# Reading an antibody interface with an N-acetyltransferase domain-containing protein

An arginine projects from a helix of the target, an N-acetyltransferase domain-containing protein, and meets two loops of the starting antibody Fv. Around it lie aromatic, acidic and basic side chains. All structures and outcomes here come from a structural model, so they are plausible predictions that no experiment has checked.

Target sequence: MLDKSIPYKEVWMKRPLHLPVSKQSLPSGFSFQFYQIGDEKAWGEIESSVLEFEDQNEAAAYFQRTFAPYPEKLAQQMLFVVAPNGEKIATCTAWQKQIHAQNYPLFHWLAVKPEYQGLGVAKALVAHTLMLFQTLMKEEPTVYLHTQTWSHDAISLYEKYDFSLMSHNLNGTVNDDYPTVVQILNKLKT

Starting design: VH: QVQLVQSGAEVKKPGASVKVSCKGSGYFFRFYDMHWVRQAPGQRLEWIGEIDPYLKLARYNQKFKGRVTLTVDISASTAYMELSSLRSEDTAVYYCARVAENHSAMGIWGQGTLVTVSS VL: DVVMTQSPLSLPVTPGEPASISCRSSQSVLNSYGINALNWYLQKPGQSPQLLIYGASNRASGVPDRFSGSGSGTDFTLKISRVEAEDVGVYYCMQSLEVPYTFGQGTKVEIK

This is the structural model for those sequences.
């Protein structure tokens, strides 16, 4: 849930890739499933439900541009959570970005449909996605994520999974928002 | 519909800096990568770099690293290219170019901005 | 850097006749998914470049079917089956596999 009562500031976080991950099971009747051909529709529905896209056509175009070229990666790295009724209701992708010759594991596009929030699904998805990085990208030292201060409940979850704030953007430039982010998040903890 | 409108022509002296703007309209700016390409008179096209406006991450042609900075202002739907320590060989038309709707090739181009560097 | 080499650099044509432009890369531009990261652009006189072909052989939206691309790895060809007067300009190939992305020298197509 976005909290627009506070300033909007950019947040980068990082985590040691090989730090042990506390196991977290899905609720009874829910299951994990990797991407299958046709799941771009479900991905667009989930991400639009949390307002990342205004409409599903834009989500589909983004998916086609960004993910569709890499079907073998999607099959191993894009996770869905399936509810007991067969609906895909959450997703997260163990992704990566290459900046110059350096590869950066990127924890990306975590979303849970609003009607399924508060059931422990996000925790299970975070834990399982981190274990994917440990299996698939074992030579990499660090996992990164990008978010913003309006998602401070998600930031609290990431901190519980050993993500910490970064003072720099992924490309090495200073994040000018960092001092303000620290102030905002410290106030919210009190 | 989809348009990229660049800032106007600039005349600069060697050693100065220039900042070219590229305003996008008719699409959701943060979801489409933006490239910058230049063309010196009579020369081939030359890729400068790209920026991911969602993550605010840029990648650069190493030829320009240290002198070029790519940024975005999401609220203004505008990308910027700043080139510092200008030399006469930086005289060129500078283009912004957005990725296509369904693939990553540069499908939508701005009108170009002539930057002239002369003493 | 991947060097892109076009041939010919100048191509005078008669309207209605075919044209063919060659592009060679100094290393393969075939990605791990079997897609050639090779694009073709046309820059008409006084205009910005426009995308014609992506992925070596896919026509961009709105591009007439008289344009076709072929090739794989290091050797690529753009063909115009019947040149029209509006096809004049400079044609560039570009690789987008390895940063920095690089263009060929350009091929100037003009009416005889």
């Amino acid at each position: 849930m976005l909290d627009k009562s506070i300033p909007y500031k950019e947040v980068w976080m990082k985590r040691p890739l090989h730090l042990p991950v506390s196991k977290q099971s899905l609720p009874s009747g829910f299951s994990f499933q990797f991407y299958q051909i046709g799941d771009e529709k479900a991905w667009g529905e989930i991400e639009s439900s949390v307002l990342e896209f205004e409409d599903q056509n834009e989500a589909a175009a983004y998916f086609q541009r960004t993910f569709a070229p890499y079907p073998e990666k999607l099959a191993q790295q894009m996770l869905f959570v399936v509810a007991p009724n067969g609906e895909k209701i959450a997703t997260c992708t163990a992704w990566q970005k290459q900046i110059h010759a350096q590869n950066y594991p990127l924890f990306h596009w975590l979303a849970v449909k609003p009607e399924y929030q508060g059931l422990g699904v996000a925790k299970a998805l975070v834990a399982h996605t981190l274990m994917l990085f440990q299996t698939l990208m074992k030579e990499e030292p660090t996992v990164y994520l990008h978010t913003q201060t309006w998602s401070h409940d998600a930031i609290s979850l990431y901190e519980k999974y050993d993500f910490s704030l970064m003072s720099h953007n992924l490309n090495g430039t200073v994040n000018d928002d960092y001092p303000t982010v620290v102030q905002i998040l410290n106030k919210l903890k009190t | 519909q989809v348009q990229l409108v660049q800032s106007g022509a600039e005349v600069k002296k060697p050693g100065a800096s220039v900042k070219v703007s590229c305003k996008g309209s008719g699409y959701f700016f943060r979801f489409y990568d933006m490239h910058w390409v230049r063309q010196a008179p009579g020369q081939r096209l030359e890729w400068i770099g790209e920026i991911d406006p969602y993550l605010k991450l840029a990648r650069y042609n190493q030829k320009f690293k240290g002198r070029v900075t790519l940024t975005v202002d999401i609220s203004a739907s505008t990308a910027y290219m700043e080139l510092s320590s200008l030399r006469s060989e930086d005289t060129a038309v500078y283009y912004c170019a957005r990725v296509a709707e369904n693939h990553s090739a540069m499908g939508i181009w701005g009108q170009g901005t002539l930057v002239t560097v002369s003493s | 850097d991947v060097v892109m080499t076009q041939s010919p650099l100048s191509l005078p044509v008669t309207p209605g006749e075919p044209a063919s432009i060659s592009c060679r890369s100094s290393q393969s531009v075939l990605n791990s998914y079997g897609i050639n990261a090779l694009n073709w652009y046309l820059q008409k006189p006084g205009q910005s470049p426009q995308l014609l072909i992506y992925g070596a052989s896919n026509r961009a939206s709105g591009v007439p079917d008289r344009f076709s691309g072929s090739g794989s790895g290091t050797d690529f060809t753009l063909k115009i089956s019947r040149v029209e007067a509006e096809d004049v300009g400079v044609y560039y190939c570009m690789q987008s596999l390895e940063v920095p992305y690089t263009f060929g020298q350009g091929t100037k197509v003009e009416i005889k």

Numbering runs sequentially along each chain. Binder residues carry VH or VL; all others, including that arginine, Arg65, belong to the target. Each step is compared with the current lead, initially the starting design.

## Step 1: VH A100S+N102P

What happens when serine and proline enter CDR-H3?

Result: The pair is predicted to destabilize the complex and is dropped. VH position 100 only grazes Arg65 either way, while proline loosens the packing of VH Asn102 against Gln64. Hydrogen bonds from the VH Glu101 backbone to Arg65 and from VH Tyr54 to Glu52 disappear. Proline may constrain the loop unfavorably, but its effect is not isolated.

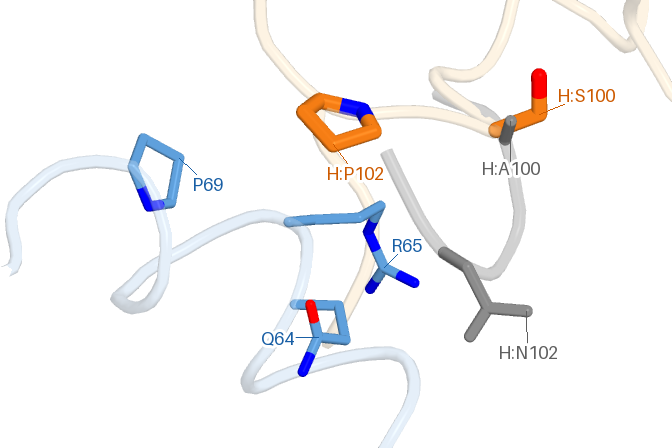
VH A100S+N102P near Gln64, Arg65 and Pro69, with the old binder laid onto the new pose, old side chains gray, new ones orange and target residues blue. Throughout, dashed lines are the polar contacts of just the one model drawn; some don't hold up in repeat predictions, and the text doesn't count them.

## Step 2: VL Y33F

How does phenylalanine compare with tyrosine in CDR-L1?

Result: It is expected to hurt greatly, so tyrosine stays. VL Tyr33 rests against Tyr70 and Lys73, whereas the variant cannot be placed reliably. Only a hydroxyl is removed, and these contacts do not explain so large a loss.

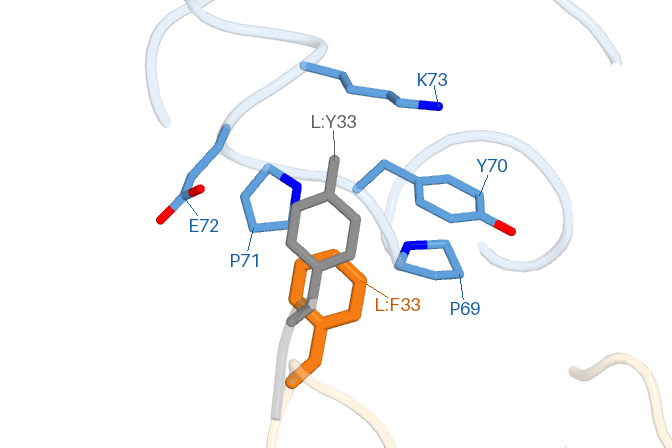
VL Y33F beside Tyr70, Pro71 and Lys73.

## Step 3: VH A100W+E101L

What do tryptophan and leucine do in CDR-H3?

Result: They are predicted to destabilize the complex severely and are set aside. VH Ala100 brushes Arg65, and the VH Glu101 backbone hydrogen-bonds to it. The variant's pose is uncertain, so crowding near the arginine is only a possible explanation.

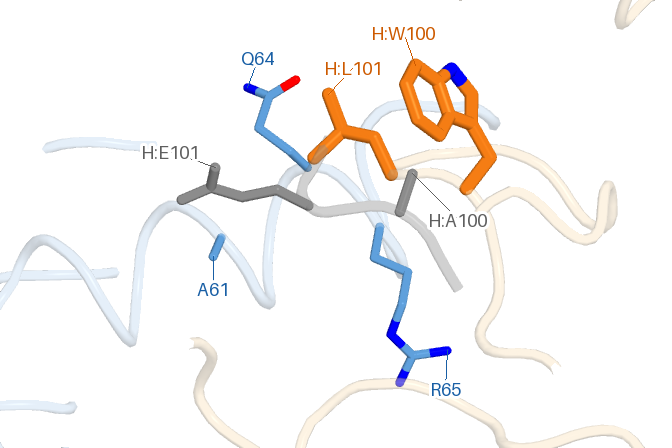
VH A100W+E101L near Ala61, Gln64 and Arg65.

## Step 4: VH F31G+D52M

How does glycine in CDR-H1 fare alongside methionine in CDR-H2?

Result: The combination is expected to hurt badly, and the current lead stands. VH Phe31 packs against Phe53 and Tyr62, with a backbone hydrogen bond to Arg65, while VH Asp52 forms a salt bridge with Lys97. With both ring and charge gone, no dependable pose emerges; either loss could be responsible.

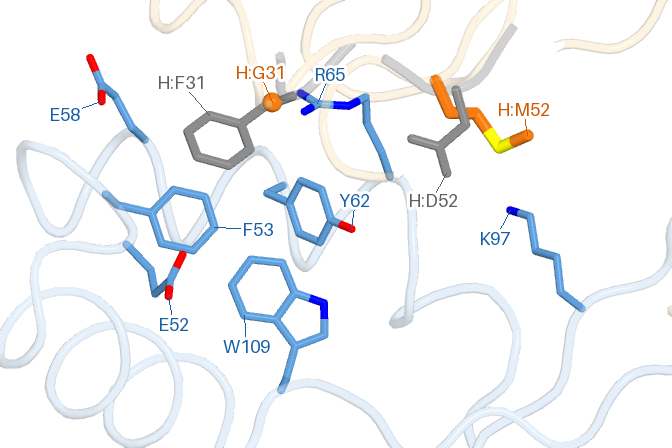
VH F31G+D52M with Phe53, Tyr62, Arg65 and Lys97.

## Step 5: VH F31A

What follows from alanine alone at this CDR-H1 position?

Result: It is predicted to destabilize the complex and is not kept. Its contacts are uncertain, but a methyl group probably cannot fill the space that VH Phe31 occupies against Phe53 and Tyr62.

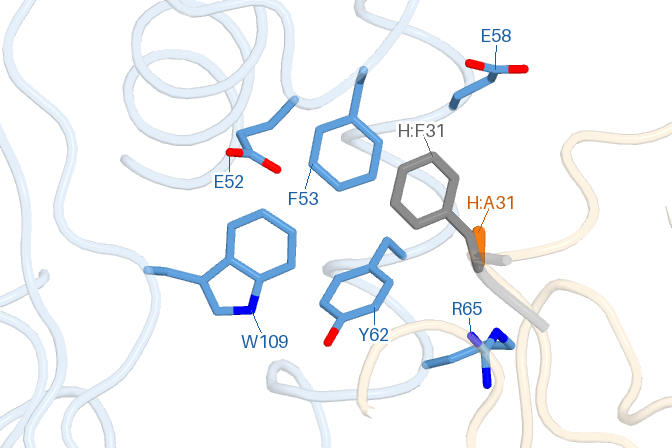
VH F31A near Phe53, Tyr62 and Trp109.

## Step 6: VH Y54P

What is the effect of proline in CDR-H2?

Result: It is expected to hurt substantially, leaving the current lead in place. VH Tyr54 hydrogen-bonds to Glu52 and leans on Trp109; the variant has no trustworthy placement. Proline's short reach and restricted backbone may both contribute.

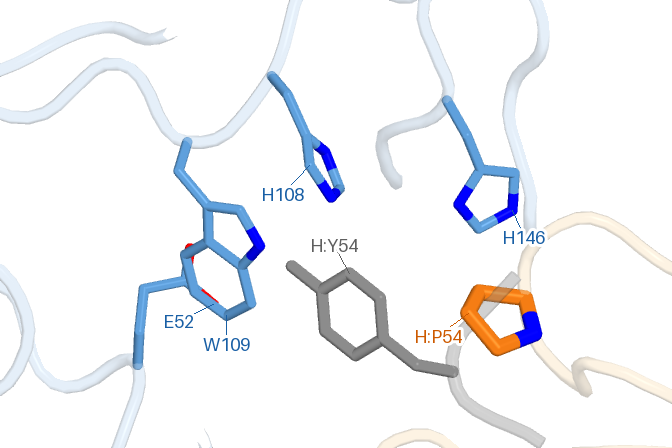
VH Y54P near Glu52, Trp109 and His146.

## Step 7: VH R30W

How does tryptophan fare in place of this CDR-H1 arginine?

Result: A large destabilization is predicted, and arginine remains. VH Arg30 only skims Tyr8, and the variant's pose is unresolved. That faint contact does not account for the loss.

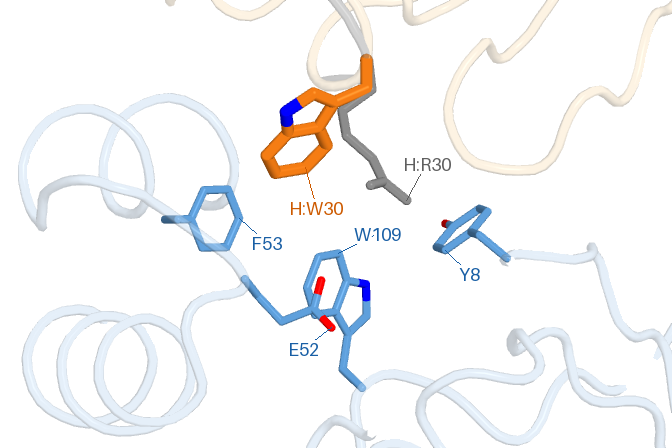
VH R30W, laid onto the earlier design's pose, near Tyr8, Glu52 and Phe53.

## Step 8: VH Y54M+S104N

What comes of methionine in CDR-H2 with asparagine in CDR-H3?

Result: The pair is predicted to stabilize the complex greatly, and this variant becomes the current lead. VH Met54 gives up the hydrogen bond to Glu52 but packs against Tyr62 as well as Trp109, surroundings that suit a flexible, nonpolar chain. Where VH Ser104 hardly reaches Arg65, the longer VH Asn104 lies against it and hydrogen-bonds to its backbone.

Elsewhere, VH Leu57 trades Trp12 for Lys97 and Ile99, and VH Lys56 loses its packing against Glu10. Neither replacement can be credited alone.

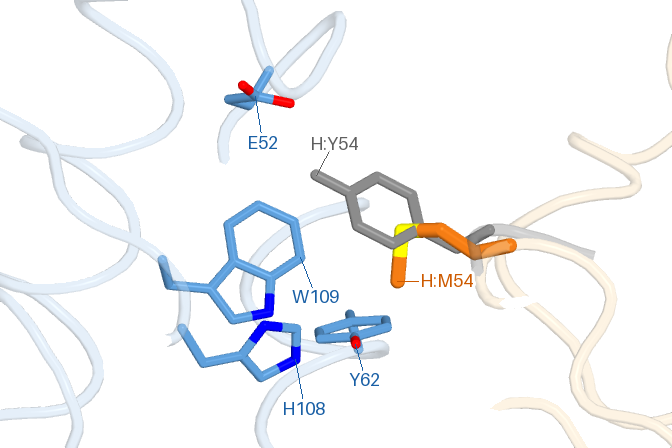
VH Y54M among Glu52, Tyr62 and Trp109.

## Step 9: VH N102Y

What does tyrosine do at this CDR-H3 position?

Result: It is expected to help and is carried forward. In the current lead, VH Asn102 makes only glancing contact with Ala61, Gln64 and Arg65. Tyrosine settles against Ala61 and Gln64, suggesting that its broad ring covers the helix surface better.

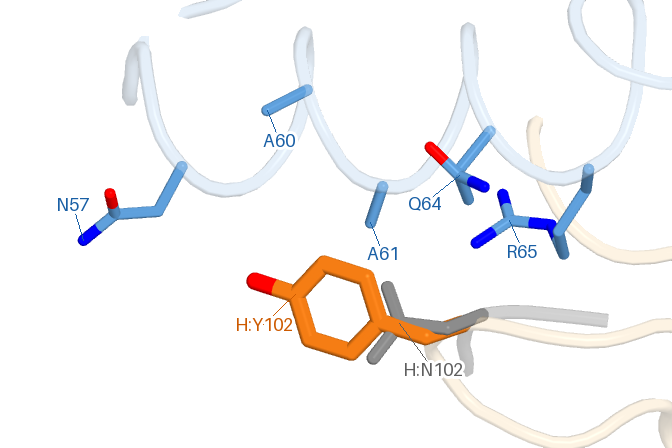
VH N102Y beside Ala61, Gln64 and Arg65.

## Step 10: VL Y33W

How does a larger ring fare in CDR-L1?

Result: Tryptophan is predicted to destabilize the complex and is dropped. It retains tyrosine's packing against Tyr70 and Pro71 but exchanges Pro69 for Lys73. Since phenylalanine also loses, tyrosine's particular combination of size and polarity may matter.

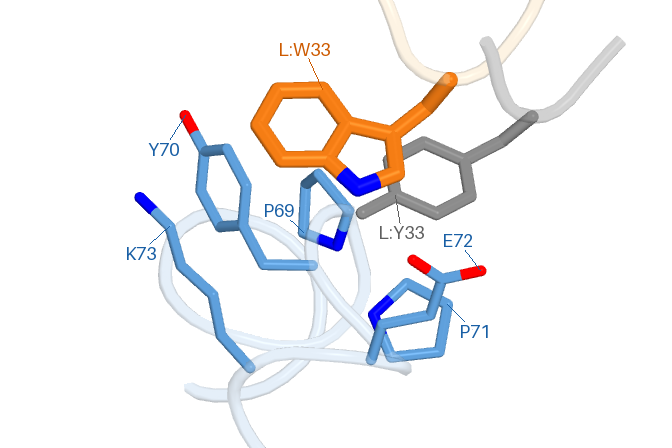
VL Y33W beside Pro69, Tyr70, Pro71 and Lys73.

## Step 11: VH R30Y

What happens with tyrosine in place of the CDR-H1 arginine?

Result: It is expected to hurt severely and is not adopted. VH Arg30 lightly touches Tyr8 and Glu52; tyrosine grazes only Tyr8, while VH Leu57 regains Trp12. Both aromatic replacements remove positive charge near an acidic residue, a possible cause, though the contacts alone fall short of explaining the size of the effect.

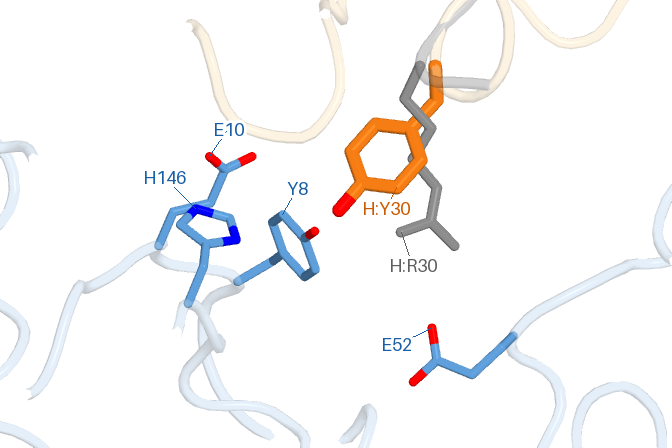
VH R30Y near Tyr8, Glu10 and Glu52.

## Step 12: VH L57M

How does methionine compare with leucine in CDR-H2?

Result: Destabilization is predicted, so leucine stays. Methionine preserves packing against Lys97, Ile99 and Leu170 and adds the target's Tyr104. The contacts leave the loss unexplained, although ordering a more flexible chain may carry a cost.

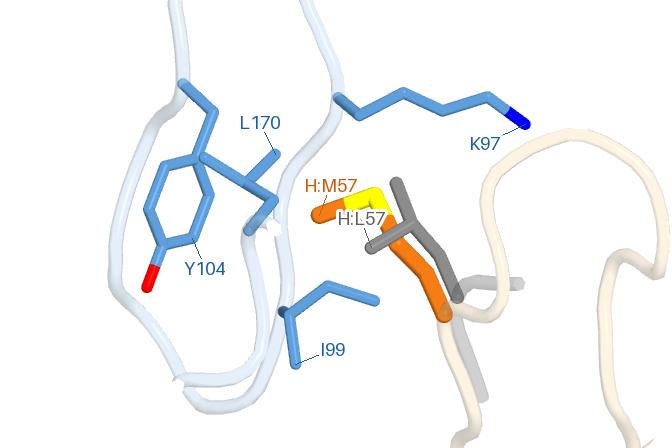
VH L57M among the target's Lys97, Ile99, Tyr104 and Leu170.

## Step 13: VH F28T

What follows when threonine replaces this CDR-H1 phenylalanine?

Result: It is predicted to stabilize the complex and joins the current lead. VH Phe28 packs against Glu58, whereas threonine hydrogen-bonds to it; a hydroxyl plausibly suits this acidic neighbor better. VH Lys56 also gains a backbone hydrogen bond to Asn171, and VH Glu101 comes to rest against Ala61.

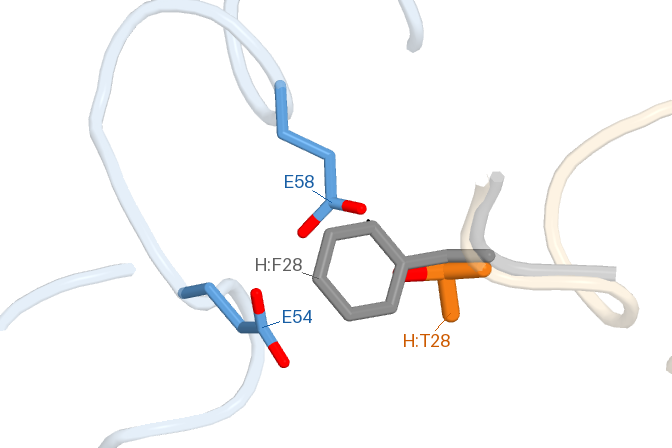
VH F28T beside Glu54 and Glu58.

## Step 14: VH F31E+V99N

What do glutamate in CDR-H1 and asparagine in CDR-H3 do together?

Result: They are expected to hurt greatly and are discarded. VH Phe31 nestles among Phe53, Glu58, Tyr62 and Trp109, and VH Val99 packs against Arg65. The variant cannot be positioned with confidence. Polar groups probably suit these packing roles poorly, but the two effects cannot be separated.

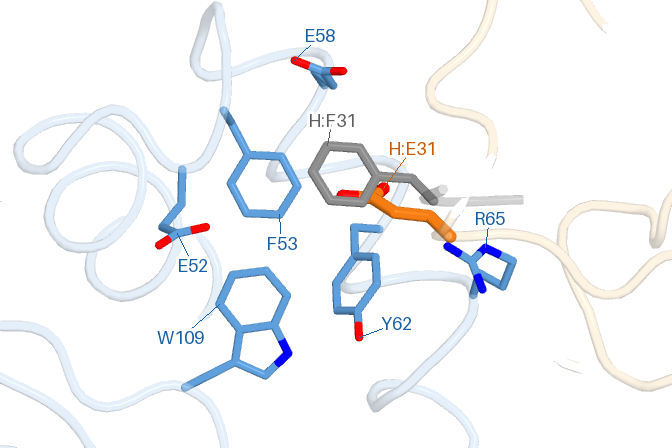
VH F31E among Phe53, Glu58, Tyr62 and Trp109.

## The design with VH F28T+Y54M+N102Y+S104N

This variant ranks highest in the series. It is predicted to form a far more stable complex than the starting design, and its interface is modelled with confidence.

Final design: VH: QVQLVQSGAEVKKPGASVKVSCKGSGYTFRFYDMHWVRQAPGQRLEWIGEIDPMLKLARYNQKFKGRVTLTVDISASTAYMELSSLRSEDTAVYYCARVAEYHNAMGIWGQGTLVTVSS VL: DVVMTQSPLSLPVTPGEPASISCRSSQSVLNSYGINALNWYLQKPGQSPQLLIYGASNRASGVPDRFSGSGSGTDFTLKISRVEAEDVGVYYCMQSLEVPYTFGQGTKVEIK

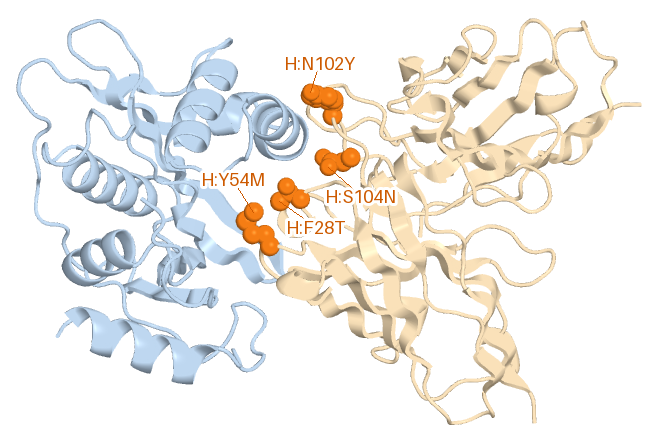
The whole final complex, with the target pale blue, the binder pale orange and side chains that differ from the start as orange spheres.

## What this target wants from a binder

The predictions favor surrounding Arg65 with packing from VH Tyr32, VH Val99 and VH Asn104. Hydrogen bonds complete the arrangement, from that asparagine and from the backbones of VH Phe31 and VH Glu101.

The aromatic patch of Phe53, Tyr62 and Trp109 appears to want the ring of VH Phe31. Flexible VH Met54 fits beside it, though it is assessed only together with VH Asn104. Along the helix, the predictions favor a small hydrogen-bonding side chain at VH 28 and tyrosine at VH 102.

Elsewhere, the favored design retains salt bridges from VH Asp52 to Lys97 and from VH Lys56 to Glu10. It also keeps nonpolar packing by VH Leu55 and VH Leu57, and VL Tyr33 against Tyr70 and Pro71.

The predictions argue against shrinking VH Phe31, aromatic replacements of VH Arg30, proline at VH 54, methionine at VH 57 and the other rings tried at VL 33. Added contact alone is no guarantee of a better predicted complex.